Biochemist: The target is leucine-rich repeat-containing protein 18-like, from Sinocyclocheilus: MQHNGEGEEEITLKMAKNALKVTVDGKRRLDLSNMAIATFPKCILKLCDIEELDLSHNLLKKIPDAIDKFVNLRLLDLHSNHLEQVPAAIGRLHNLYSLNLIRLMIQNYENKA

The starting antibody Fv, numbered sequentially along each chain, is: VH: QVQLVQSGAEVKKPGSSVKVSCKASGGSISSSAISWVRQAPGQGLEWMGWIFSLLGLENYAQKFQGRVIITADESSNTAYMELNSLKSEDTAVYYCAKGLDNPGGIINFGNAGIFDIWGQGTMVTVSS VL: DIVLTQTPLSLPVSLGDQASISCRSSQSLLNSYGGNFLHWYLQKPGQSPKLLIYKASNRFSGVPDRFSGSGSGTDFTLKISRVEAEDLGVYFCSQNLRIDSFTFGAGTKLELK

Predicted complex (target, then binder):
């Protein structure tokens, strides 16, 4: 279930559970920002009831289709990674409101002048 | 000031398919969500689905799942809606409509359903 | 699907009248990130719909200030302070609380007495 990616960082379920918090407005948030993550930590799929997922400031090159398991996800922060695209599975996140793609390779949204 | 110009009216037989085009000018078809909305004669508006082609994302209304295909061609700056297995109940004006822009790098999906620009509409008549 | 019920279905007016149109939603349209996802359009005869109000109360660019929107949750109102001839047509409310299900009200025809 654990996955060792190219960046040599392995996020265990225990580490992910320790990063889980409840926001002031009652949302379940998983903050895995700035942890040198190179490969999506599949163990967090066991936390699929979270509403907010922060994977910003990491070394991610891909987001797996399994992202659609987060059926309650409302906010997904992917900014400041190495992504060149997002999976079509993002469109199956029916509750998703906000997707942050700042400083990614995807069409360079913020600098498209 | 984006404009959306649709293909001309069509008359179709039951069981056939129709493909309506929606060409953008003054902006890219791919940089915001493009929805298709239909209006049967004397009736209200019915959303069919959207495509956000820059991101490779799409969604379809449950009623049309399996019958509608929404695509975009960035090189011609054109979106398409194909509706298969046509019935007389599919007789309607079909509109393409653009969701609000998402400036910067944060996509607010609430913008996808706020339609600031509409095409002129395409009448599709299904009769034997 | 979220059902939007508009009342009245027909609203006869004289020019200069105040007009009020109601839209009731089968469930709350309040999103904790972005407010109320209820929008108003005007469709004049033979024309495409045009956006008037978005997110319950925000007037779209170029829309005269005689148009105002109010409400939250399930109950929403569009008001026209002084009806002009160019305001005649069918008014639709719409919602897009979820990314895979957008719906419209049945419309309210604003017409001369």
């Amino acid at each position: 279930m654990q996955h060792n990616g190219e960046g040599e960082e392995e996020i265990t379920l225990k580490m992910a559970k320790n990063a889980l918090k409840v926001t002031v407005d009652g949302k379940r948030r998983l903050d895995l920002s700035n942890m040198a993550i190179a490969t999506f930590p599949k163990c967090i799929l066991k936390l699929c009831d979270i509403e907010e997922l922060d994977l910003s400031h990491n070394l991610l090159k891909k987001i797996p289709d399994a992202i659609d398991k987060f059926v309650n996800l409302r906010l997904l922060d992917l900014h400041s990674n190495h992504l060149e695209q997002v999976p079509a599975a993002i469109g199956r996140l029916h509750n998703l409101y906000s997707l942050n793609l700042i400083r990614l390779m995807i069409q360079n949204y913020e600098n498209k002048a | 000031q984006v404009q959306l110009v649709q293909s001309g009216a069509e008359v179709k037989k039951p069981g056939s398919s129709v493909k309506v085009s929606c060409k953008a000018s003054g902006g890219s078809i791919s940089s915001s969500a493009i929805s298709w909305v239909r209006q049967a004669p004397g009736q209200g508006l019915e959303w069919m689905g959207w495509i956000f082609s820059l991101l490779g994302l799409e969604n379809y209304a449950q009623k049309f799942q399996g019958r509608v295909i929404i695509t975009a061609d960035e090189s011609s700056n054109t979106a398409y809606m194909e509706l298969n297995s046509l019935k007389s109940e599919d007789t309607a004006v079909y509109y393409c409509a653009k969701g609000l822009d998402n400036p910067g790098g944060i996509i607010n999906f609430g913008n996808a359903g706020i339609f600031d620009i509409w095409g002129q509409g395409t009448m599709v008549t299904v009769s034997s | 699907d979220i059902v939007l019920t508009q009342t009245p279905l027909s609203l006869p007016v004289s020019l200069g009248d105040q007009a009020s149109i109601s839209c009731r939603s089968s469930q709350s349209l309040l999103n904790s990130y972005g407010g109320n996802f209820l929008h108003w359009y005007l469709q004049k005869p033979g024309q495409s719909p045009k956006l008037l109000i978005y997110k319950a109360s925000n007037r779209f660019s170029g829309v005269p200030d005689r148009f105002s929107g109010s409400g939250s949750g399930t109950d929403f109102t569009l008001k026209i302070s002084r009806v002009e001839a160019e305001d005649l047509g069918v008014y639709f409310c719409s919602q897009n609380l979820r990314i895979d299900s957008f719906t419209f009200g049945a419309g309210t025809k604003l017409e001369l007495k």

Structural biologist: All the structures and binding effects we discuss are computed predictions, not measurements.

Biochemist: Is D to N at VL position 100 likely to hurt the interaction?

Structural biologist: No, it is predicted to help. In CDR-L3, both side chains rest against target loop residue H94 and hydrogen-bond to it, so the contacts don't explain the gain. Asparagine is about the same size but uncharged, which suggests that a neutral group suits this spot better. This design becomes the reference, on which the next mutation is made.

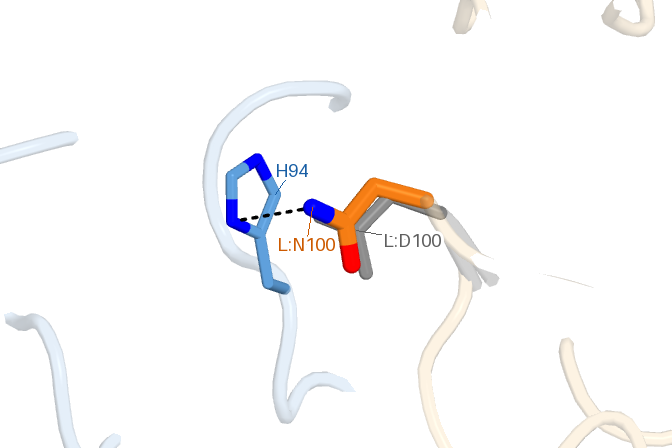
D to N at VL position 100 beside target H94, with the old side chain gray, the new one orange and the target blue. Only one of the repeated predictions is pictured each time, with dashes for its possible hydrogen bonds; the text counts only contacts that most of the models share.

Biochemist: Would you label A to F at VH position 112 a gain, a loss or neutral?

Structural biologist: A predicted gain. Neither residue at this CDR-H3 position makes steady contact with the target, but VH L55 now packs against target V86. The larger ring may act indirectly, by adjusting how the binding loops sit. The reference now carries both mutations.

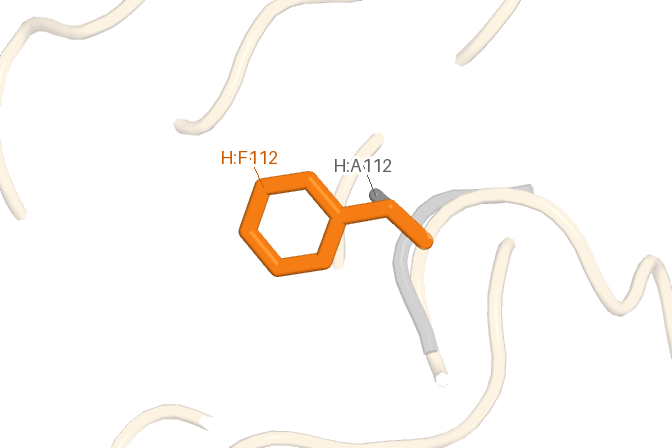
A to F at VH position 112, with no target residue close enough to draw.

Biochemist: How does the design with N to Q at VH position 111 bind?

Structural biologist: In the prediction, much as the reference does. Glutamine keeps the amide and adds a methylene, but neither version of this CDR-H3 residue consistently reaches the target. The reference keeps asparagine.

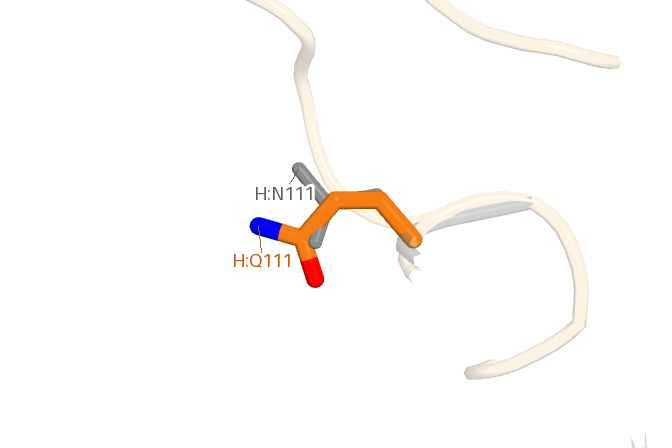
N to Q at VH position 111, with no target residue near enough to show.

Biochemist: What consequence does I to L at VH position 106 have?

Structural biologist: Essentially none for predicted binding. The CDR-H3 isoleucine lies against target N100 and I102, while leucine retains only target N100. The I102 contact appears dispensable in this exchange, but nothing is gained, so isoleucine stays.

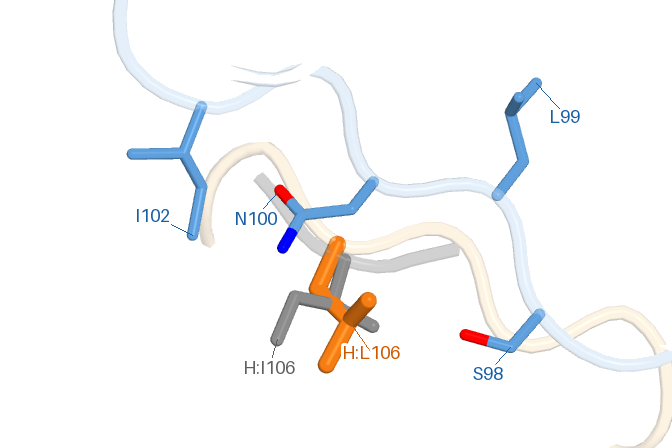
I to L at VH position 106, with target S98, L99, N100 and I102.

Biochemist: Is I to G at VL position 99 likely to weaken the interaction?

Structural biologist: No, it is expected to stay about the same. Removing this CDR-L3 side chain gives up packing against target G91, L93 and H94, and VL N100 loses its hydrogen bond to H94. However, glycine preserves the backbone hydrogen bond with H94, and VH L57 picks up target G91, which may compensate. The reference is unchanged.

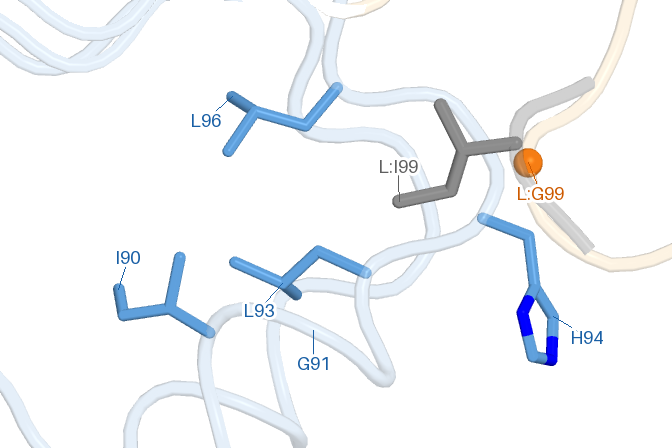
I to G at VL position 99, with target I90, G91, L93, H94 and L96.

Biochemist: Gain, loss or neutral for N to Q at VH position 59?

Structural biologist: A computed loss. Either amide in this CDR-H2 position hydrogen-bonds to the backbone of target G91, in a helix. With glutamine, though, VL I99 no longer touches target L93. Fitting a longer side chain to the same partner may disturb nearby packing, so asparagine remains.

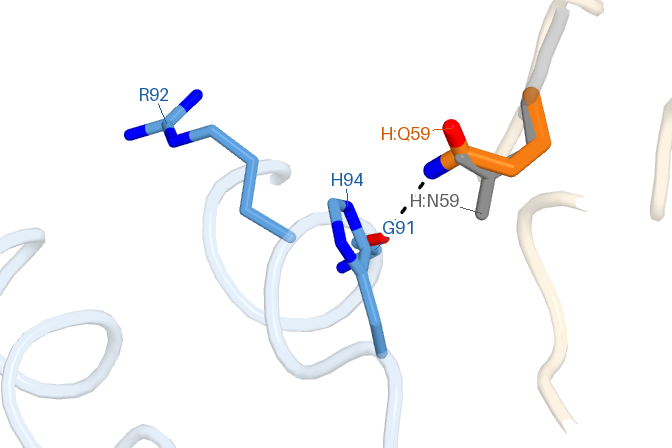
N to Q at VH position 59, with target G91, R92 and H94.

Biochemist: How does I to Y at VH position 107 compare with the reference?

Structural biologist: It is predicted to bind more weakly. This CDR-H3 residue keeps its backbone hydrogen bond with target strand residue L99, and tyrosine adds contact with target L101. Meanwhile, VH L55 loses target V86. The different side-chain shape may fit less well among its neighbors, and the mutation is dropped.

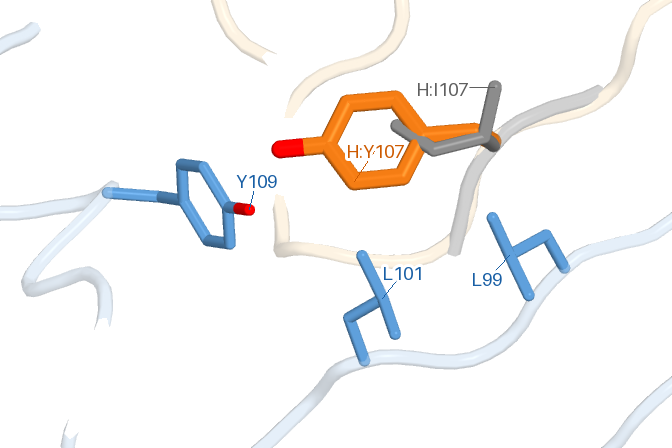
I to Y at VH position 107, with target L99, L101 and Y109.

Biochemist: What does G to M at VH position 104 do?

Structural biologist: Modelled binding hardly changes. The CDR-H3 glycine only grazes target Y109, and methionine finds no lasting contact. A hydrophobic side chain presumably offers little without a surface to cover. The reference keeps glycine.

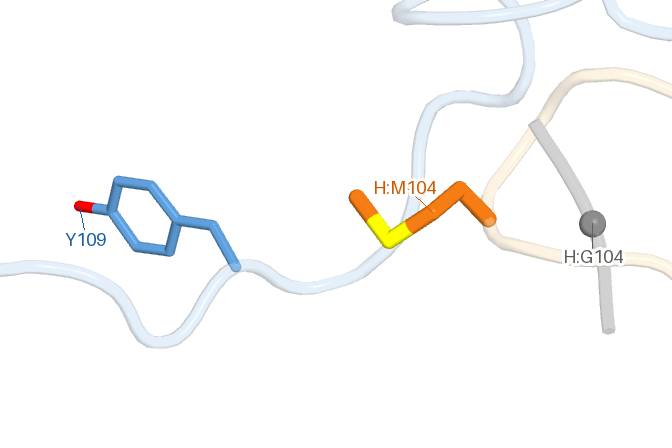
G to M at VH position 104, with target Y109.

Biochemist: Would L to F at VH position 57 hurt the interaction?

Structural biologist: No, the prediction is about the same. The CDR-H2 leucine sits against target helix residues A88 and I90, and phenylalanine also reaches V86, G91 and L99. Elsewhere, VH I107 gains packing against target L99, while VL I99 loses target G91. The ring may partly be redistributing contacts, and its wider footprint brings no clear benefit. Leucine stays.

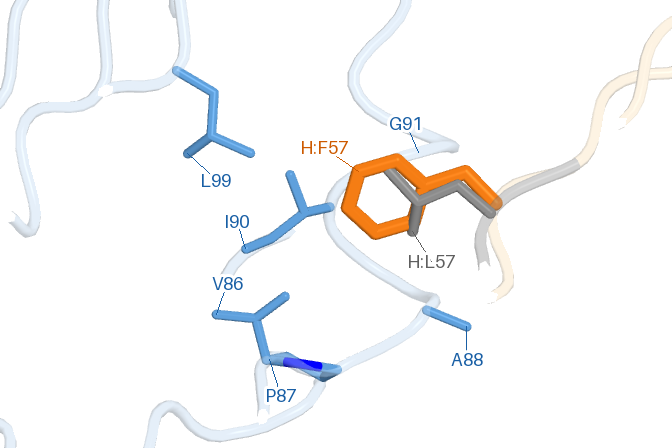
L to F at VH position 57, with target V86, P87, A88, I90, G91 and L99.

Biochemist: How would you classify Y to F at VL position 33?

Structural biologist: As a predicted loss. The CDR-L1 tyrosine lies against target K27, R74, L75 and Y97 and hydrogen-bonds to E52. Phenylalanine keeps most of the packing and touches E52, but loses that bond and the K27 contact. The hydroxyl probably matters because it gives the carboxylate a polar partner. Tyrosine is retained.

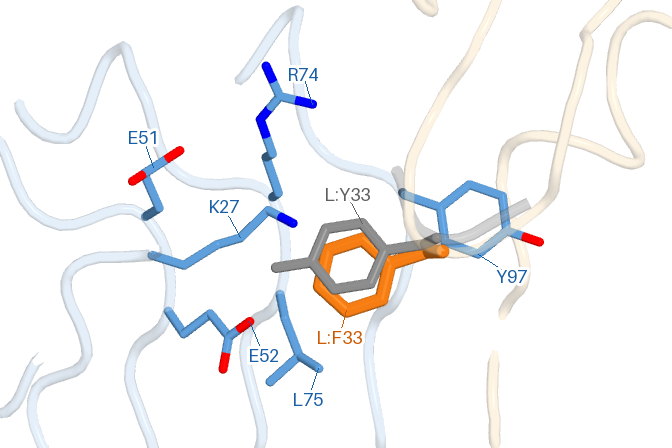
Y to F at VL position 33, with target K27, E51, E52, R74, L75 and Y97.

Biochemist: Describe how the design with G to D at VH position 56 binds.

Structural biologist: About as well as the reference, by prediction. This CDR-H2 glycine just brushes target A88, and aspartate has no stable target partner. The position seems to tolerate a charge without profiting from it, so the mutation isn't carried forward.

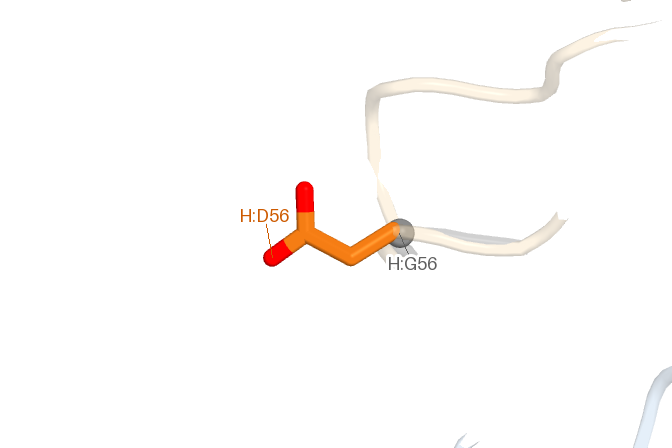
G to D at VH position 56, with no target residue within drawing range.

Biochemist: What follows from L to N at VH position 55?

Structural biologist: Predicted binding becomes far weaker. The CDR-H2 leucine nestles against target loop residues V86 and L101. Asparagine trades both contacts for a hydrogen bond to target Y109. Although similar in size, a polar amide is a poor cover for hydrophobic side chains, and the new bond apparently cannot make up the difference. Leucine remains.

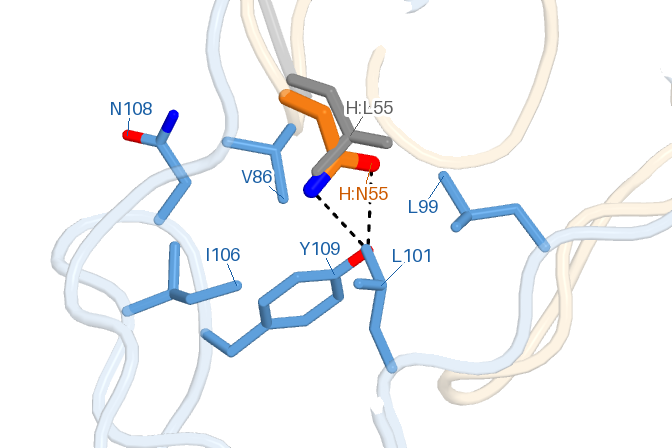
L to N at VH position 55, with target V86, L99, L101, I106, N108 and Y109.

Biochemist: Is I to L at VH position 107 likely to hurt?

Structural biologist: Yes, it is predicted to. The backbone hydrogen bond with target L99 persists, and leucine even adds packing there, so the contacts don't account for the loss. Since tyrosine also fares worse, isoleucine's branching near the backbone may help hold CDR-H3 in an extended shape. The reference keeps it.

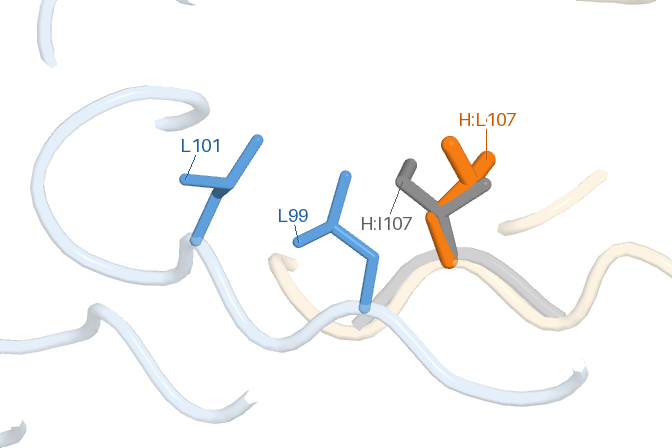
I to L at VH position 107, with target L99 and L101.

Biochemist: Is R to N at VL position 98 a gain, a loss or neutral?

Structural biologist: A loss in modelled binding. The CDR-L3 arginine hydrogen-bonds to target N95. Asparagine does too, and adds a bond to the backbone of target H94, which leaves the result unexplained by contacts. Arginine's reach or positive charge may matter, and it stays.

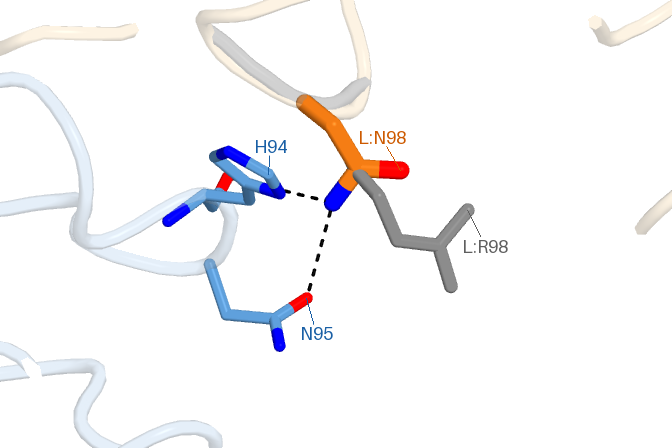
R to N at VL position 98, with target H94 and N95.

Biochemist: How does G to D at VH position 105 compare with the reference?

Structural biologist: It is expected to bind more weakly. The CDR-H3 backbone still hydrogen-bonds to that of target L101, and aspartate adds contact with target I102. Placing a charge against that hydrophobic residue may be costly, or the loop may need glycine's flexibility. Glycine is kept.

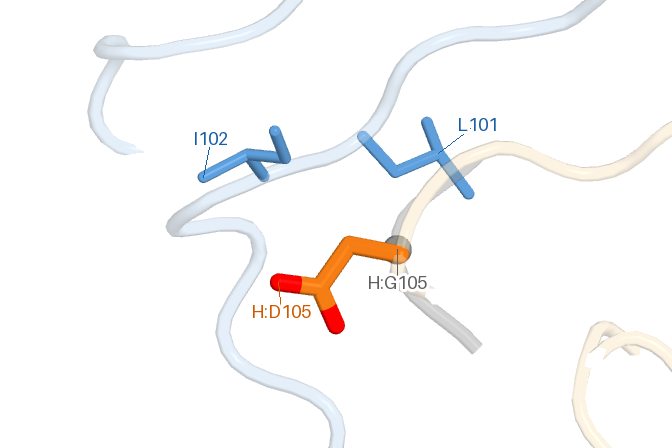
G to D at VH position 105, with target L101 and I102.

Biochemist: Which design is best overall?

Structural biologist: The one combining D to N at VL position 100 with A to F at VH position 112. It is predicted to bind far better than the starting design, and its interface is modelled with confidence: VH: QVQLVQSGAEVKKPGSSVKVSCKASGGSISSSAISWVRQAPGQGLEWMGWIFSLLGLENYAQKFQGRVIITADESSNTAYMELNSLKSEDTAVYYCAKGLDNPGGIINFGNFGIFDIWGQGTMVTVSS VL: DIVLTQTPLSLPVSLGDQASISCRSSQSLLNSYGGNFLHWYLQKPGQSPKLLIYKASNRFSGVPDRFSGSGSGTDFTLKISRVEAEDLGVYFCSQNLRINSFTFGAGTKLELK

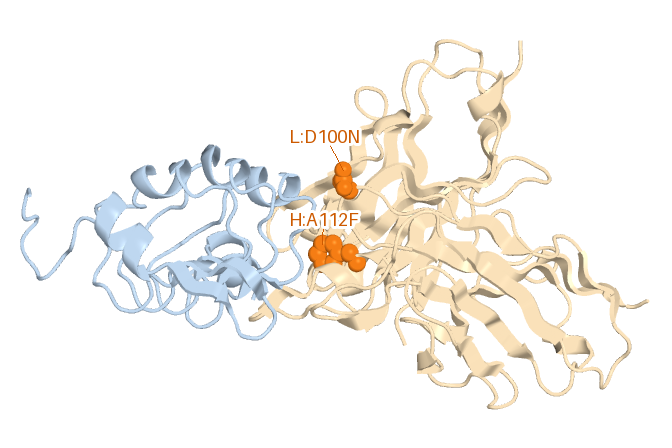
The whole final complex, with the target pale blue, the binder pale orange and the side chains that differ from the start as orange spheres.

Biochemist: What does this target want from a binder?

Structural biologist: The predictions favor a CDR-H3 that pairs backbone to backbone with the target, through VH G105, I107 and F109 opposite target L101, L99 and Y97. Among the residues tried, glycine is preferred at VH 105 and isoleucine at VH 107. They also favor hydrophobic VH L55 against target V86 and L101, the short amide of VH N59 at target G91, and the ring and hydroxyl of VL Y33 beside target E52. At target H94 and N95, they prefer neutral VL N100 and long, positive VL R98. Aromatic VH F112 seems to help indirectly.

The mutations tried at VH 56, 57, 104, 106 and 111 and at VL 99 make little predicted difference. The predictions argue most strongly against making VH 55 polar, and also against removing the VL 33 hydroxyl, lengthening VH 59 or placing aspartate at VH 105. They give no reason to favor a mutation merely because it adds contacts.